Interviewer: What surface of the target does the binder cover?

Designer: The target is a polysaccharide pyruvyl transferase family protein from Klebsiella pneumoniae. A helical minibinder of 74 residues covers one face of a target helix and nearby loops, a mixed hydrophobic and charged surface with arginines along one edge. All structures and outcomes here are computed, and none is measured.

Interviewer: The target sequence is: MHQNNLKNKLNEILPFIKDKNEVIFLDYPVYLNVGDLLIYHGTENFFKENNINVKLRRSNARYSVKEIEKYLNPNTVILMQGGGNFGDLYPEFQKFRQDVVSSFPDTRIGFVE

The starting binder is: MSLFGEVFEVLMERLGDEDRLEVIEAFIEIEQLGSEDEIERVAEKYADRLMDPEISPSELLEVLREFKREIASQ

Structure prediction before any mutation:
């Protein structure tokens, strides 16, 4: 995977982050896949470079829609990584994405994949 | 959940942002460099900081070795 593609996608998301303390990052990888770990690493560097303070991080293995809801306010942006090809091959990873999208229709959700 | 996943969730809970990034950089460097010394360095550096009764230093070392073997088999 090209890091320039990830950087371009993250730069497209940046203008929608109105409050740098109001980012929730979901669906980082909890499995051995070097490509997905590179995406995770690049995304965390993006947060650091742009002074973004992620207030909640949750994986597919330990998320709760009810918990995520408690962290939301009008300016909160959710960023989801997902598994890329793993997400397509493992429908359970699609469920996390679907749960978030269906549960929070008024929240800005960006996808980092 | 795999042993890697268990260790990574502990890292997410216990380490600050800079330390997490350093550990992930070590995972990525192991893919690129393949050095056993790098695996051992990461395990030794973070063993005491994890201090989780369910994840020992030897388990961290084994996760890093499995990561190395997985890359080598691809």
């Amino acid at each position: 995977m090209h890091q320039n593609n990830l950087k371009n996608k993250l730069n497209e998301i940046l203008p929608f982050i109105k409050d740098k303390n109001e980012v929730i990052f979901l669906d980082y990888p909890v499995y051995l896949n070097v490509g997905d770990l590179l995406i995770y690493h690049g995304t965390e560097n993006f947060f650091k470079e742009n002074n973004i303070n992620v207030k909640l991080r949750r994986s597919n293995a330990r998320y709760s829609v009810k918990e995520i809801e408690k962290y939301l306010n009008p300016n909160t942006v959710i960023l989801m990584q997902g598994g890329g090809n793993f997400g397509d091959l493992y429908p359970e990873f699609q469920k996390f994405r679907q749960d978030v999208v269906s549960s929070f229709p008024d929240t800005r959700i960006g996808f980092v994949e | 959940m795999s042993l890697f996943g268990e260790v990574f969730e502990v890292l997410m809970e216990r380490l600050g942002d800079e330390d997490r990034l350093e550990v992930i950089e070590a995972f990525i460097e192991i893919e690129q460099l393949g050095s056993e010394d790098e695996i051992e360095r990461v395990a030794e550096k973070y063993a005491d900081r994890l201090m989780d009764p369910e994840i020992s230093p030897s388990e961290l070392l084994e996760v890093l070795r499995e990561f190395k073997r997985e890359i080598a088999s691809q």

The first trial combines E9D, R20A and E25M. How does it fare?

Designer: Predicted binding is reduced, so the starting design remains the current lead. Its Glu9 touches target Val30, its Arg20 lies near the like-charged target Arg57, and its Glu25 hydrogen-bonds to target His41. Methionine cannot replace that bond, which may matter, but the variant has no reliable placement to inspect.

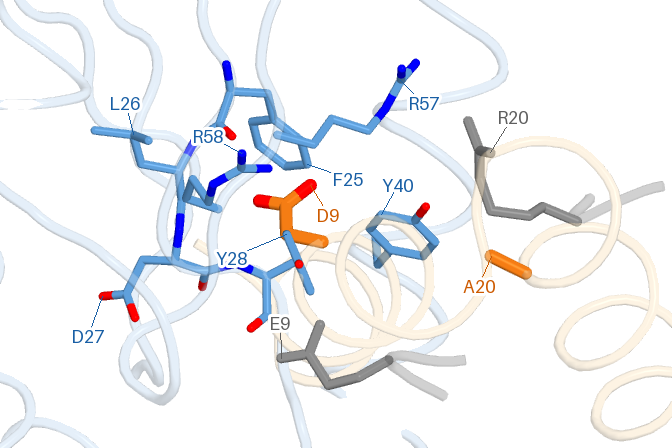
E9D and R20A overlaid on the earlier pose near target Tyr28, Tyr40 and Arg57, with old side chains gray, new ones orange and target residues blue. Throughout, dashed lines are the polar contacts of just the one model drawn; the text goes by what most predictions agree on, which may be fewer bonds.

Interviewer: What about F4Y and G5A, in the first helix?

Designer: Predicted binding is greatly improved, and this becomes the current lead. Binder Phe4 touches target Leu32, whereas Tyr4 also reaches Val30 and Tyr31. Ala5 rests against target Val30, which glycine only grazes, and alanine generally stabilizes helices. Binder Glu13 gains a salt bridge to target Arg58, while binder Asp17 loses one to Arg57. Fuller coverage of the loop plausibly helps, though the substitutions share the credit.

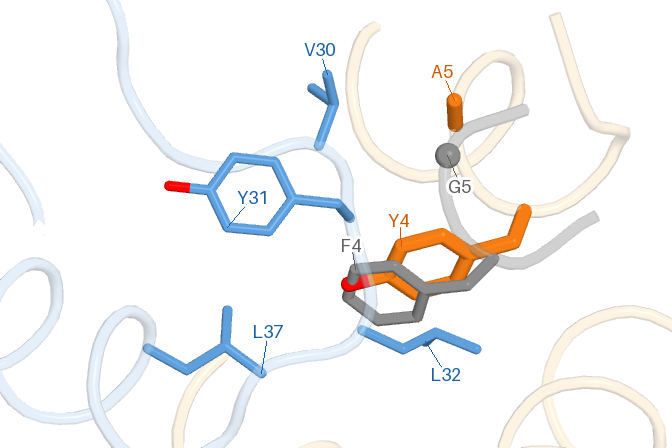
F4Y and G5A beside target Val30, Tyr31 and Leu32.

Interviewer: And F8Y with L21K?

Designer: The pair is strongly disfavored by the calculation, which cannot place it reliably. In the current lead, Phe8 nestles against target Tyr28, Val30 and Tyr40, while Leu21, in the second helix, lies against target His41, Glu44 and Asn45. A hydroxyl or a charge could be costly to bury at these sites.

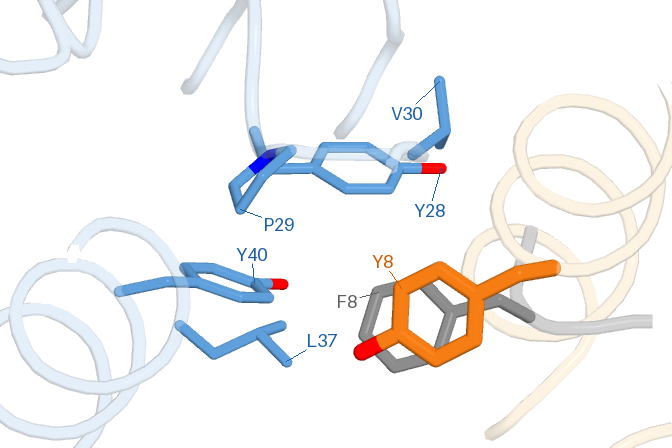
F8Y overlaid on the earlier pose near target Tyr28, Val30 and Tyr40.

Interviewer: What happens with M1R, I28L and F67Y?

Designer: Predicted binding is essentially unchanged, so they are not kept. The binder repositions, with its Leu28 touching target Val34 and His41 as well as the Leu37 and Leu38 that isoleucine reaches. Binder Arg1 loses methionine's contact with target Ala61, and binder Tyr67 loses phenylalanine's with Leu32. Gains and losses may cancel.

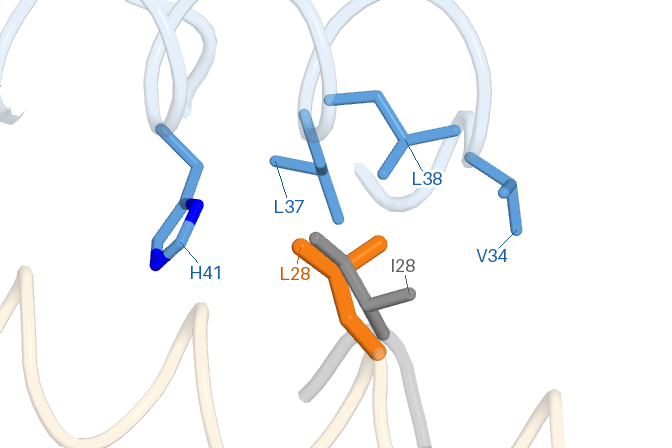
I28L among target Val34, Leu37, Leu38 and His41.

Interviewer: How do E13D and I24S do?

Designer: That variant is predicted to bind much worse, with no dependable docking. Binder Glu13 forms salt bridges with target Arg58 and Arg62, which the shorter aspartate may struggle to reach. Binder Ile24 sits against target Tyr40, His41 and Glu44, where serine would offer far less nonpolar surface.

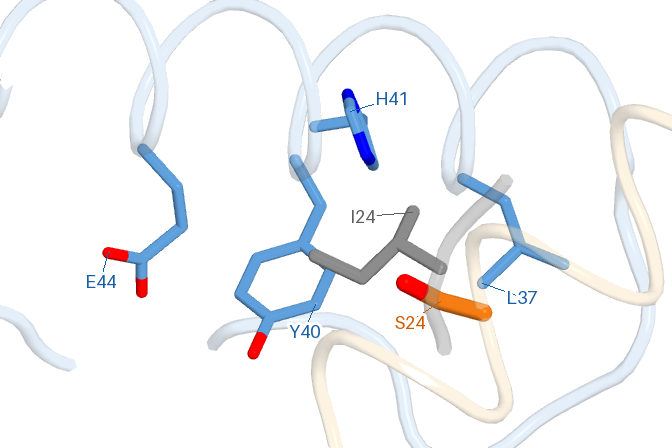
I24S near target Leu37, Tyr40, His41 and Glu44.

Interviewer: Suppose F8I, E9N and R20A go in together?

Designer: They are expected to hurt badly, and the placement becomes uncertain. Binder position 8 loses its ring. The current lead's Glu9 hydrogen-bonds to target Ser59 and pairs with Arg62, and asparagine is both shorter and neutral. Alanine also removes binder Arg20's salt bridge to target Glu44. Any of these losses could contribute.

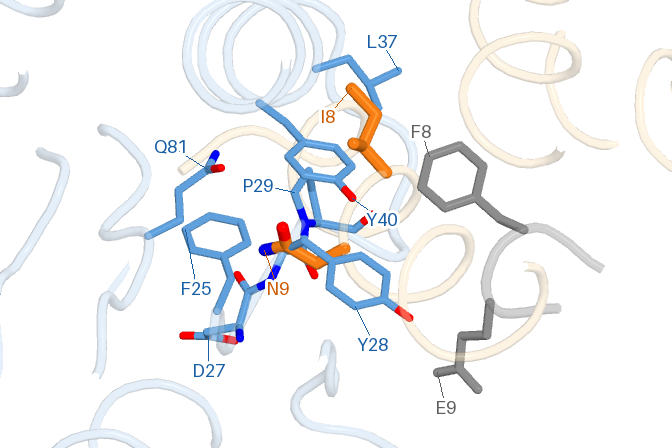
E9N and F8I overlaid on the earlier pose near target Tyr28, Pro29 and Tyr40.

Interviewer: What comes of E18D, R20S and Q74L?

Designer: This design is far less likely to bind, by the model, and it sits differently. Binder Asp18 loses glutamate's salt bridge to target Lys48. Binder Ser20 touches target Tyr28 in place of arginine's contacts with Glu44 and Arg57. The binder's terminal residue makes no lasting contact either way, so the lost charge pairs seem the likelier cause.

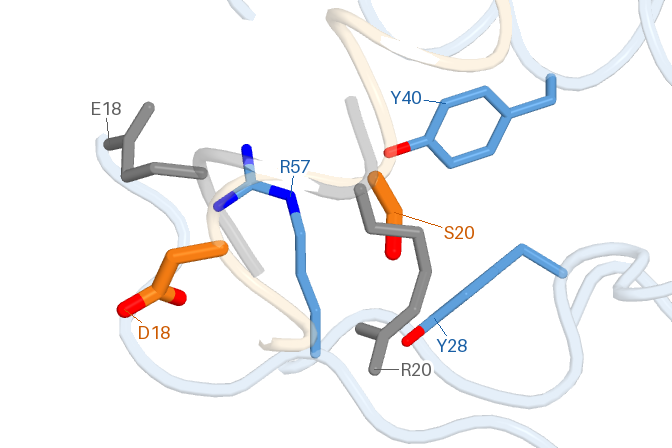
R20S and E18D near target Tyr28, Tyr40 and Arg57, with the old binder overlaid on the new pose.

Interviewer: And F8Y paired with E18Q?

Designer: Predicted binding is sharply reduced, and no trustworthy arrangement emerges. Glutamine keeps binder Glu18's length but lacks the charge to pair with target Lys48. Both variants carrying binder Tyr8 fare poorly, which casts suspicion on the hydroxyl without isolating it.

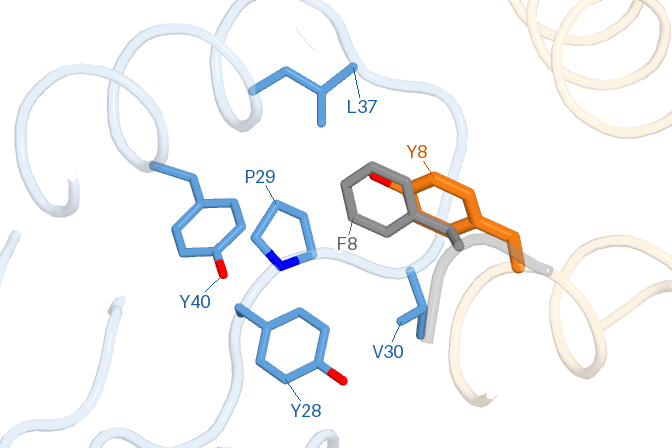
F8Y overlaid on the earlier pose beside target Tyr28, Val30, Leu37 and Tyr40.

Interviewer: What do L21D and F27M do in the second helix?

Designer: The calculation strongly disfavors them and finds no convincing fit. Aspartate would replace binder Leu21's nonpolar contact with a negative charge beside target Glu44. Binder Phe27 only brushes target Leu37, although changing it could also affect the fold.

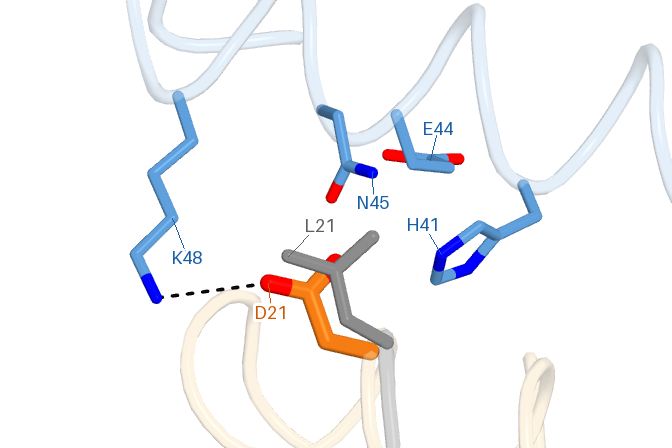
L21D beside target His41, Glu44, Asn45 and Lys48.

Interviewer: How about E9T with L21F?

Designer: They are predicted to bind far worse. Binder Thr9 hydrogen-bonds to the backbone of target Val30 but gives up glutamate's links to Tyr28, Ser59 and Arg62. Binder Phe21 keeps leucine's neighbors and adds target Lys48, yet the whole binder moves. The new contacts apparently do not compensate.

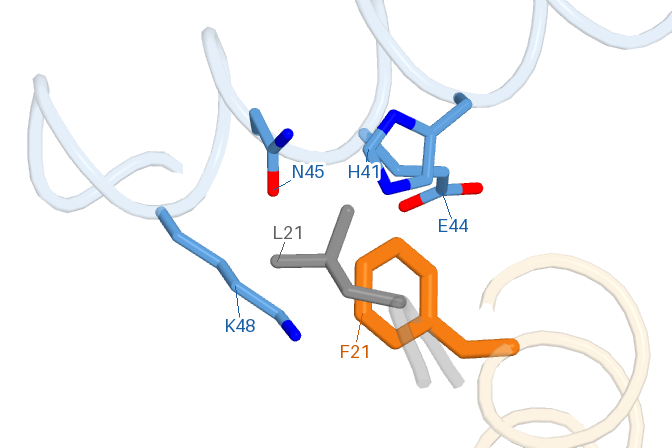
L21F beside target His41, Glu44, Asn45 and Lys48.

Interviewer: What is the outcome for A5K and M12F?

Designer: Predicted binding drops steeply, leaving the binder's position unresolved. Its Ala5 is close against target Val30, and its Met12 fits against target Tyr28 and Tyr40. A long lysine or a rigid ring could crowd these spots.

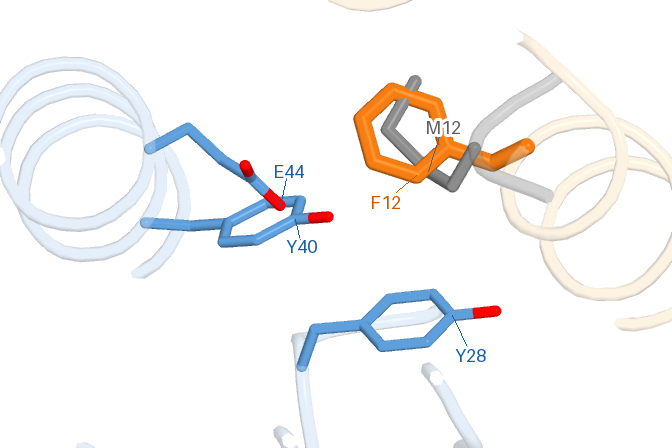
M12F overlaid on the earlier pose near target Tyr28, Tyr40 and Glu44.

Interviewer: And S2P, E31S and G34P?

Designer: Together they are strongly favored by the calculation and become the current lead. Binder Pro2 touches target Tyr31, where serine has no lasting contact. Binder Ser31 keeps glutamate's contact with target Val34 without putting a charge beside that nonpolar residue. Binder Pro34 stays off the target but may stiffen its loop. Binder Glu9 and Glu13 gain hydrogen bonds to target Tyr28, while binder Arg20 loses its salt bridge to Glu44. No single substitution can be credited.

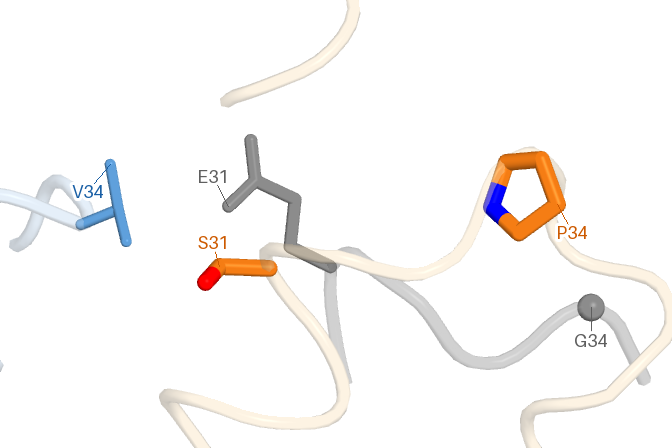
E31S and G34P near target Val34.

Interviewer: What follows from M12I, I30V and M51K?

Designer: The combination is expected to hurt considerably. Binder Ile12 only skims target Val30 and Leu32, without methionine's contacts to Tyr28 and Tyr40, and the binder's N-terminal end loses contacts too. Binder positions 30 and 51 stay off the target, but might alter how the helices assemble.

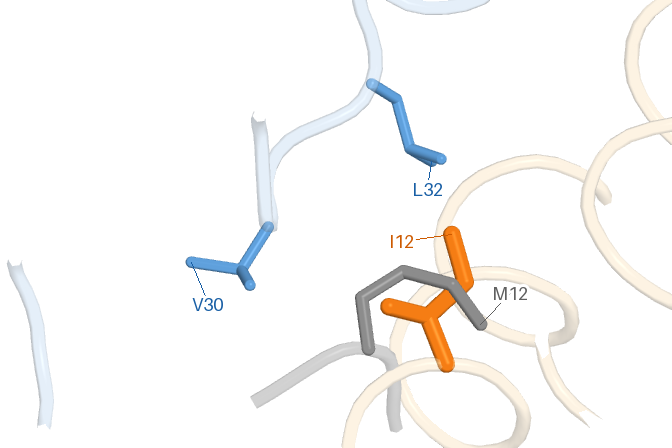
M12I near target Val30 and Leu32, with the old binder overlaid on the new pose.

Interviewer: How does E18D fare with P57A?

Designer: Predicted binding is reduced. Binder Asp18 keeps the salt bridge to target Lys48 this time but loses glutamate's additional close packing against it. Binder position 57, in the fourth helix, has no lasting target contact as either residue. The shorter acid may contribute, though it is not tested alone.

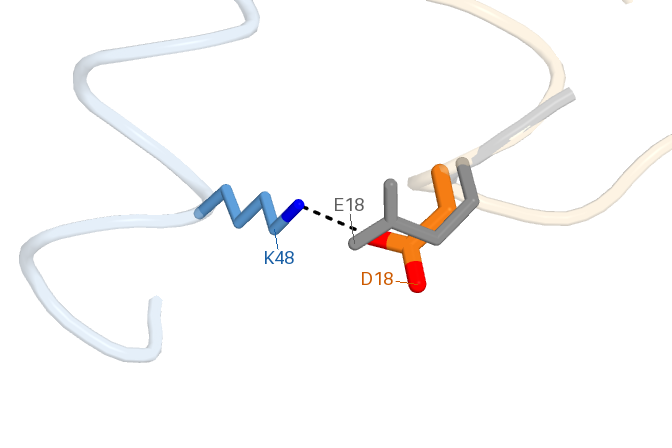
E18D beside target Lys48.

Interviewer: And M12I with E66S?

Designer: Predicted binding is about the same, so the current lead stays. Here binder Ile12 preserves methionine's contacts with target Tyr28 and Tyr40, and binder position 66 remains off the interface. Isoleucine can evidently fit, suggesting that the earlier loss depends on I30V, M51K or the combination.

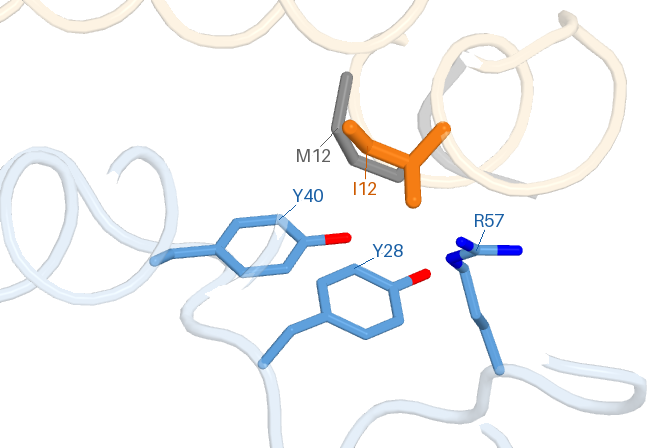
M12I near target Tyr28, Tyr40 and Arg57.

Interviewer: What about L21F, F27G and S31V?

Designer: By the model, that variant is much less likely to bind. Binder Phe21 adds target His41 and Lys48 to leucine's contacts, and binder Val31 adds Leu37 to serine's. However, the current lead's Phe27 lies against target Leu32 and Leu37, while glycine only grazes Leu37. Losing that ring may leave a gap and weaken the helix.

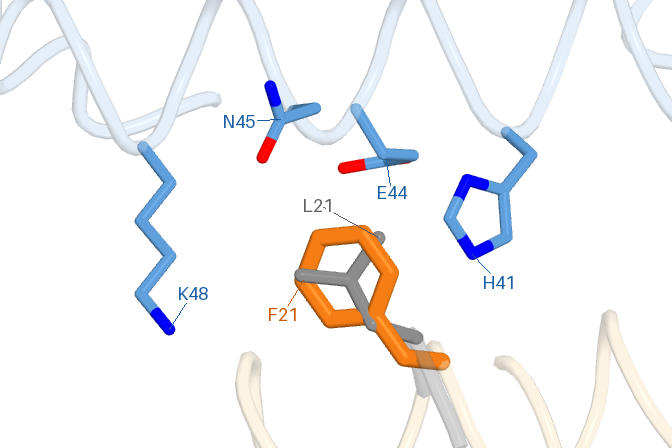
L21F near target His41, Glu44, Asn45 and Lys48.

Interviewer: How do V10Y, M12I and D52N turn out?

Designer: Predicted binding is improved, and this becomes the current lead. Binder Ile12 again keeps contact with target Tyr28 and Tyr40, while binder positions 10 and 52 have no lasting target contact before or after. Binder Phe8 regains target Tyr28 and binder Pro2 loses Tyr31, but that also happens with M12I and E66S, so the contacts do not explain the gain.

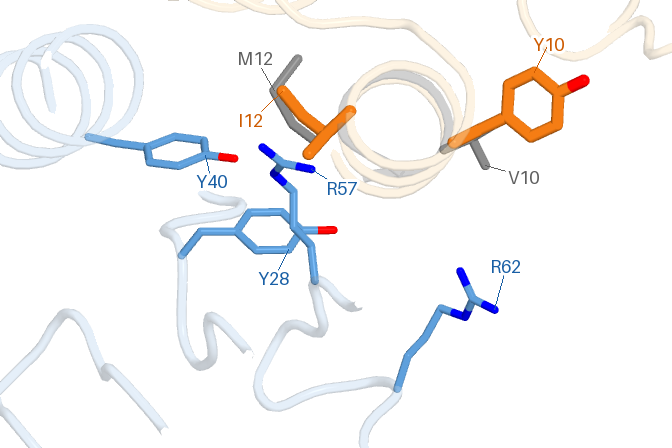
M12I and V10Y near target Tyr28, Tyr40, Arg57 and Arg62.

Interviewer: What happens with E9Y, L21E and E36D?

Designer: They are heavily disfavored by the calculation. Binder Tyr9 hydrogen-bonds to the backbone of target Pro29 and Val30, in place of glutamate's bond to Ser59. Binder Glu21 loses leucine's contacts with target Glu44 and Asn45, perhaps repelled by the acid, and only skims His41 and Lys48. Binder Glu18 loses its salt bridge to target Lys48, and Asp36, in the binder's third helix, loses a faint contact with target Leu32.

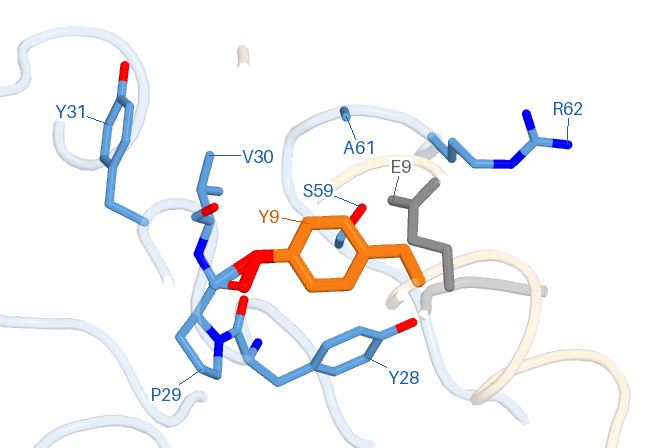
E9Y near target Tyr28, Pro29, Val30 and Ser59.

Interviewer: And E9Y with E13R and R20N?

Designer: The variant is predicted to bind far worse, with no reliable placement. Binder position 13 turns positive where glutamate pairs with target Arg58 and Arg62, so repulsion is plausible. The binder also loses the acid at position 9 and, at position 20, the long side chain that reaches target Glu44.

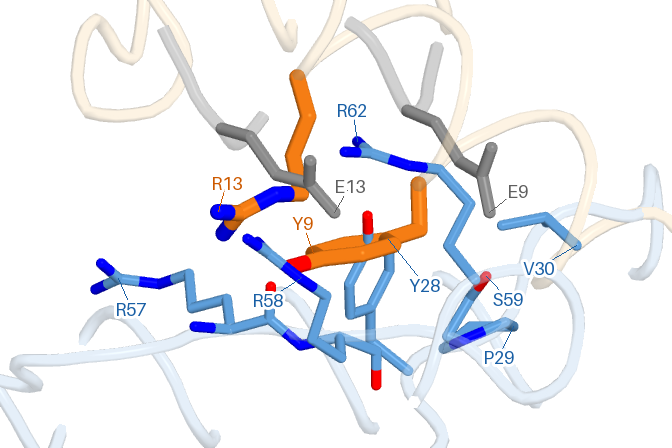
E9Y and E13R overlaid on the earlier pose near target Tyr28, Arg58, Ser59 and Arg62.

Interviewer: Which design is best overall?

Designer: The one carrying S2P, F4Y, G5A, V10Y, M12I, E31S, G34P and D52N. It is predicted to bind far better than the start, and its interface is modelled with confidence.

Its sequence is: MPLYAEVFEYLIERLGDEDRLEVIEAFIEISQLPSEDEIERVAEKYADRLMNPEISPSELLEVLREFKREIASQ

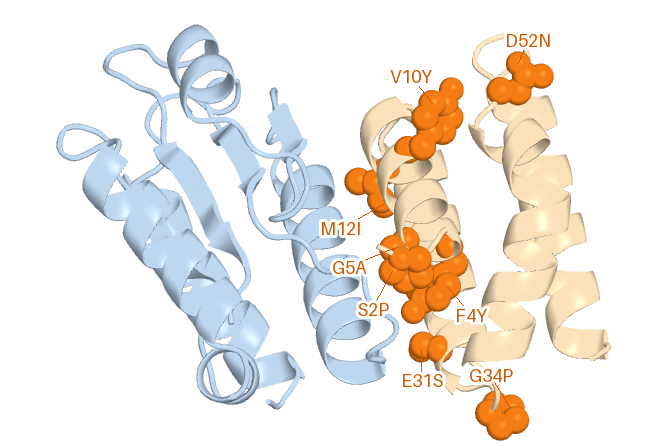
The whole final complex, with the target pale blue, the binder pale orange and side chains that differ from the start as orange spheres.

Interviewer: What does this target want from a binder?

Designer: The predictions favor close nonpolar coverage flanked by well-placed acids. In the binder's first helix, that means Tyr4 against target Leu32, a small Ala5 against Val30, Phe8 among Tyr28, Val30, Leu37 and Tyr40, and isoleucine or methionine at position 12 against those tyrosines. In its second helix, Leu21, Ile24 and Ile28 cover the target helix around His41, with a small Ser31 beside target Val34.

The favored acids are glutamates: binder Glu9 hydrogen-bonding to target Ser59, Glu13 pairing with Arg58 and Arg62, Glu18 with Lys48, and Glu25 hydrogen-bonding to His41. Binder Arg20 is worth retaining despite the nearby target Arg57, since every variant replacing it fares worse.

The predictions argue against shortening or neutralizing those glutamates, placing a positive charge opposite the target's arginines, putting a charge or ring at binder position 21, or replacing binder Phe8. Extra contacts alone do not ensure better predicted binding, and because every trial combines substitutions, these preferences for individual positions remain inferences.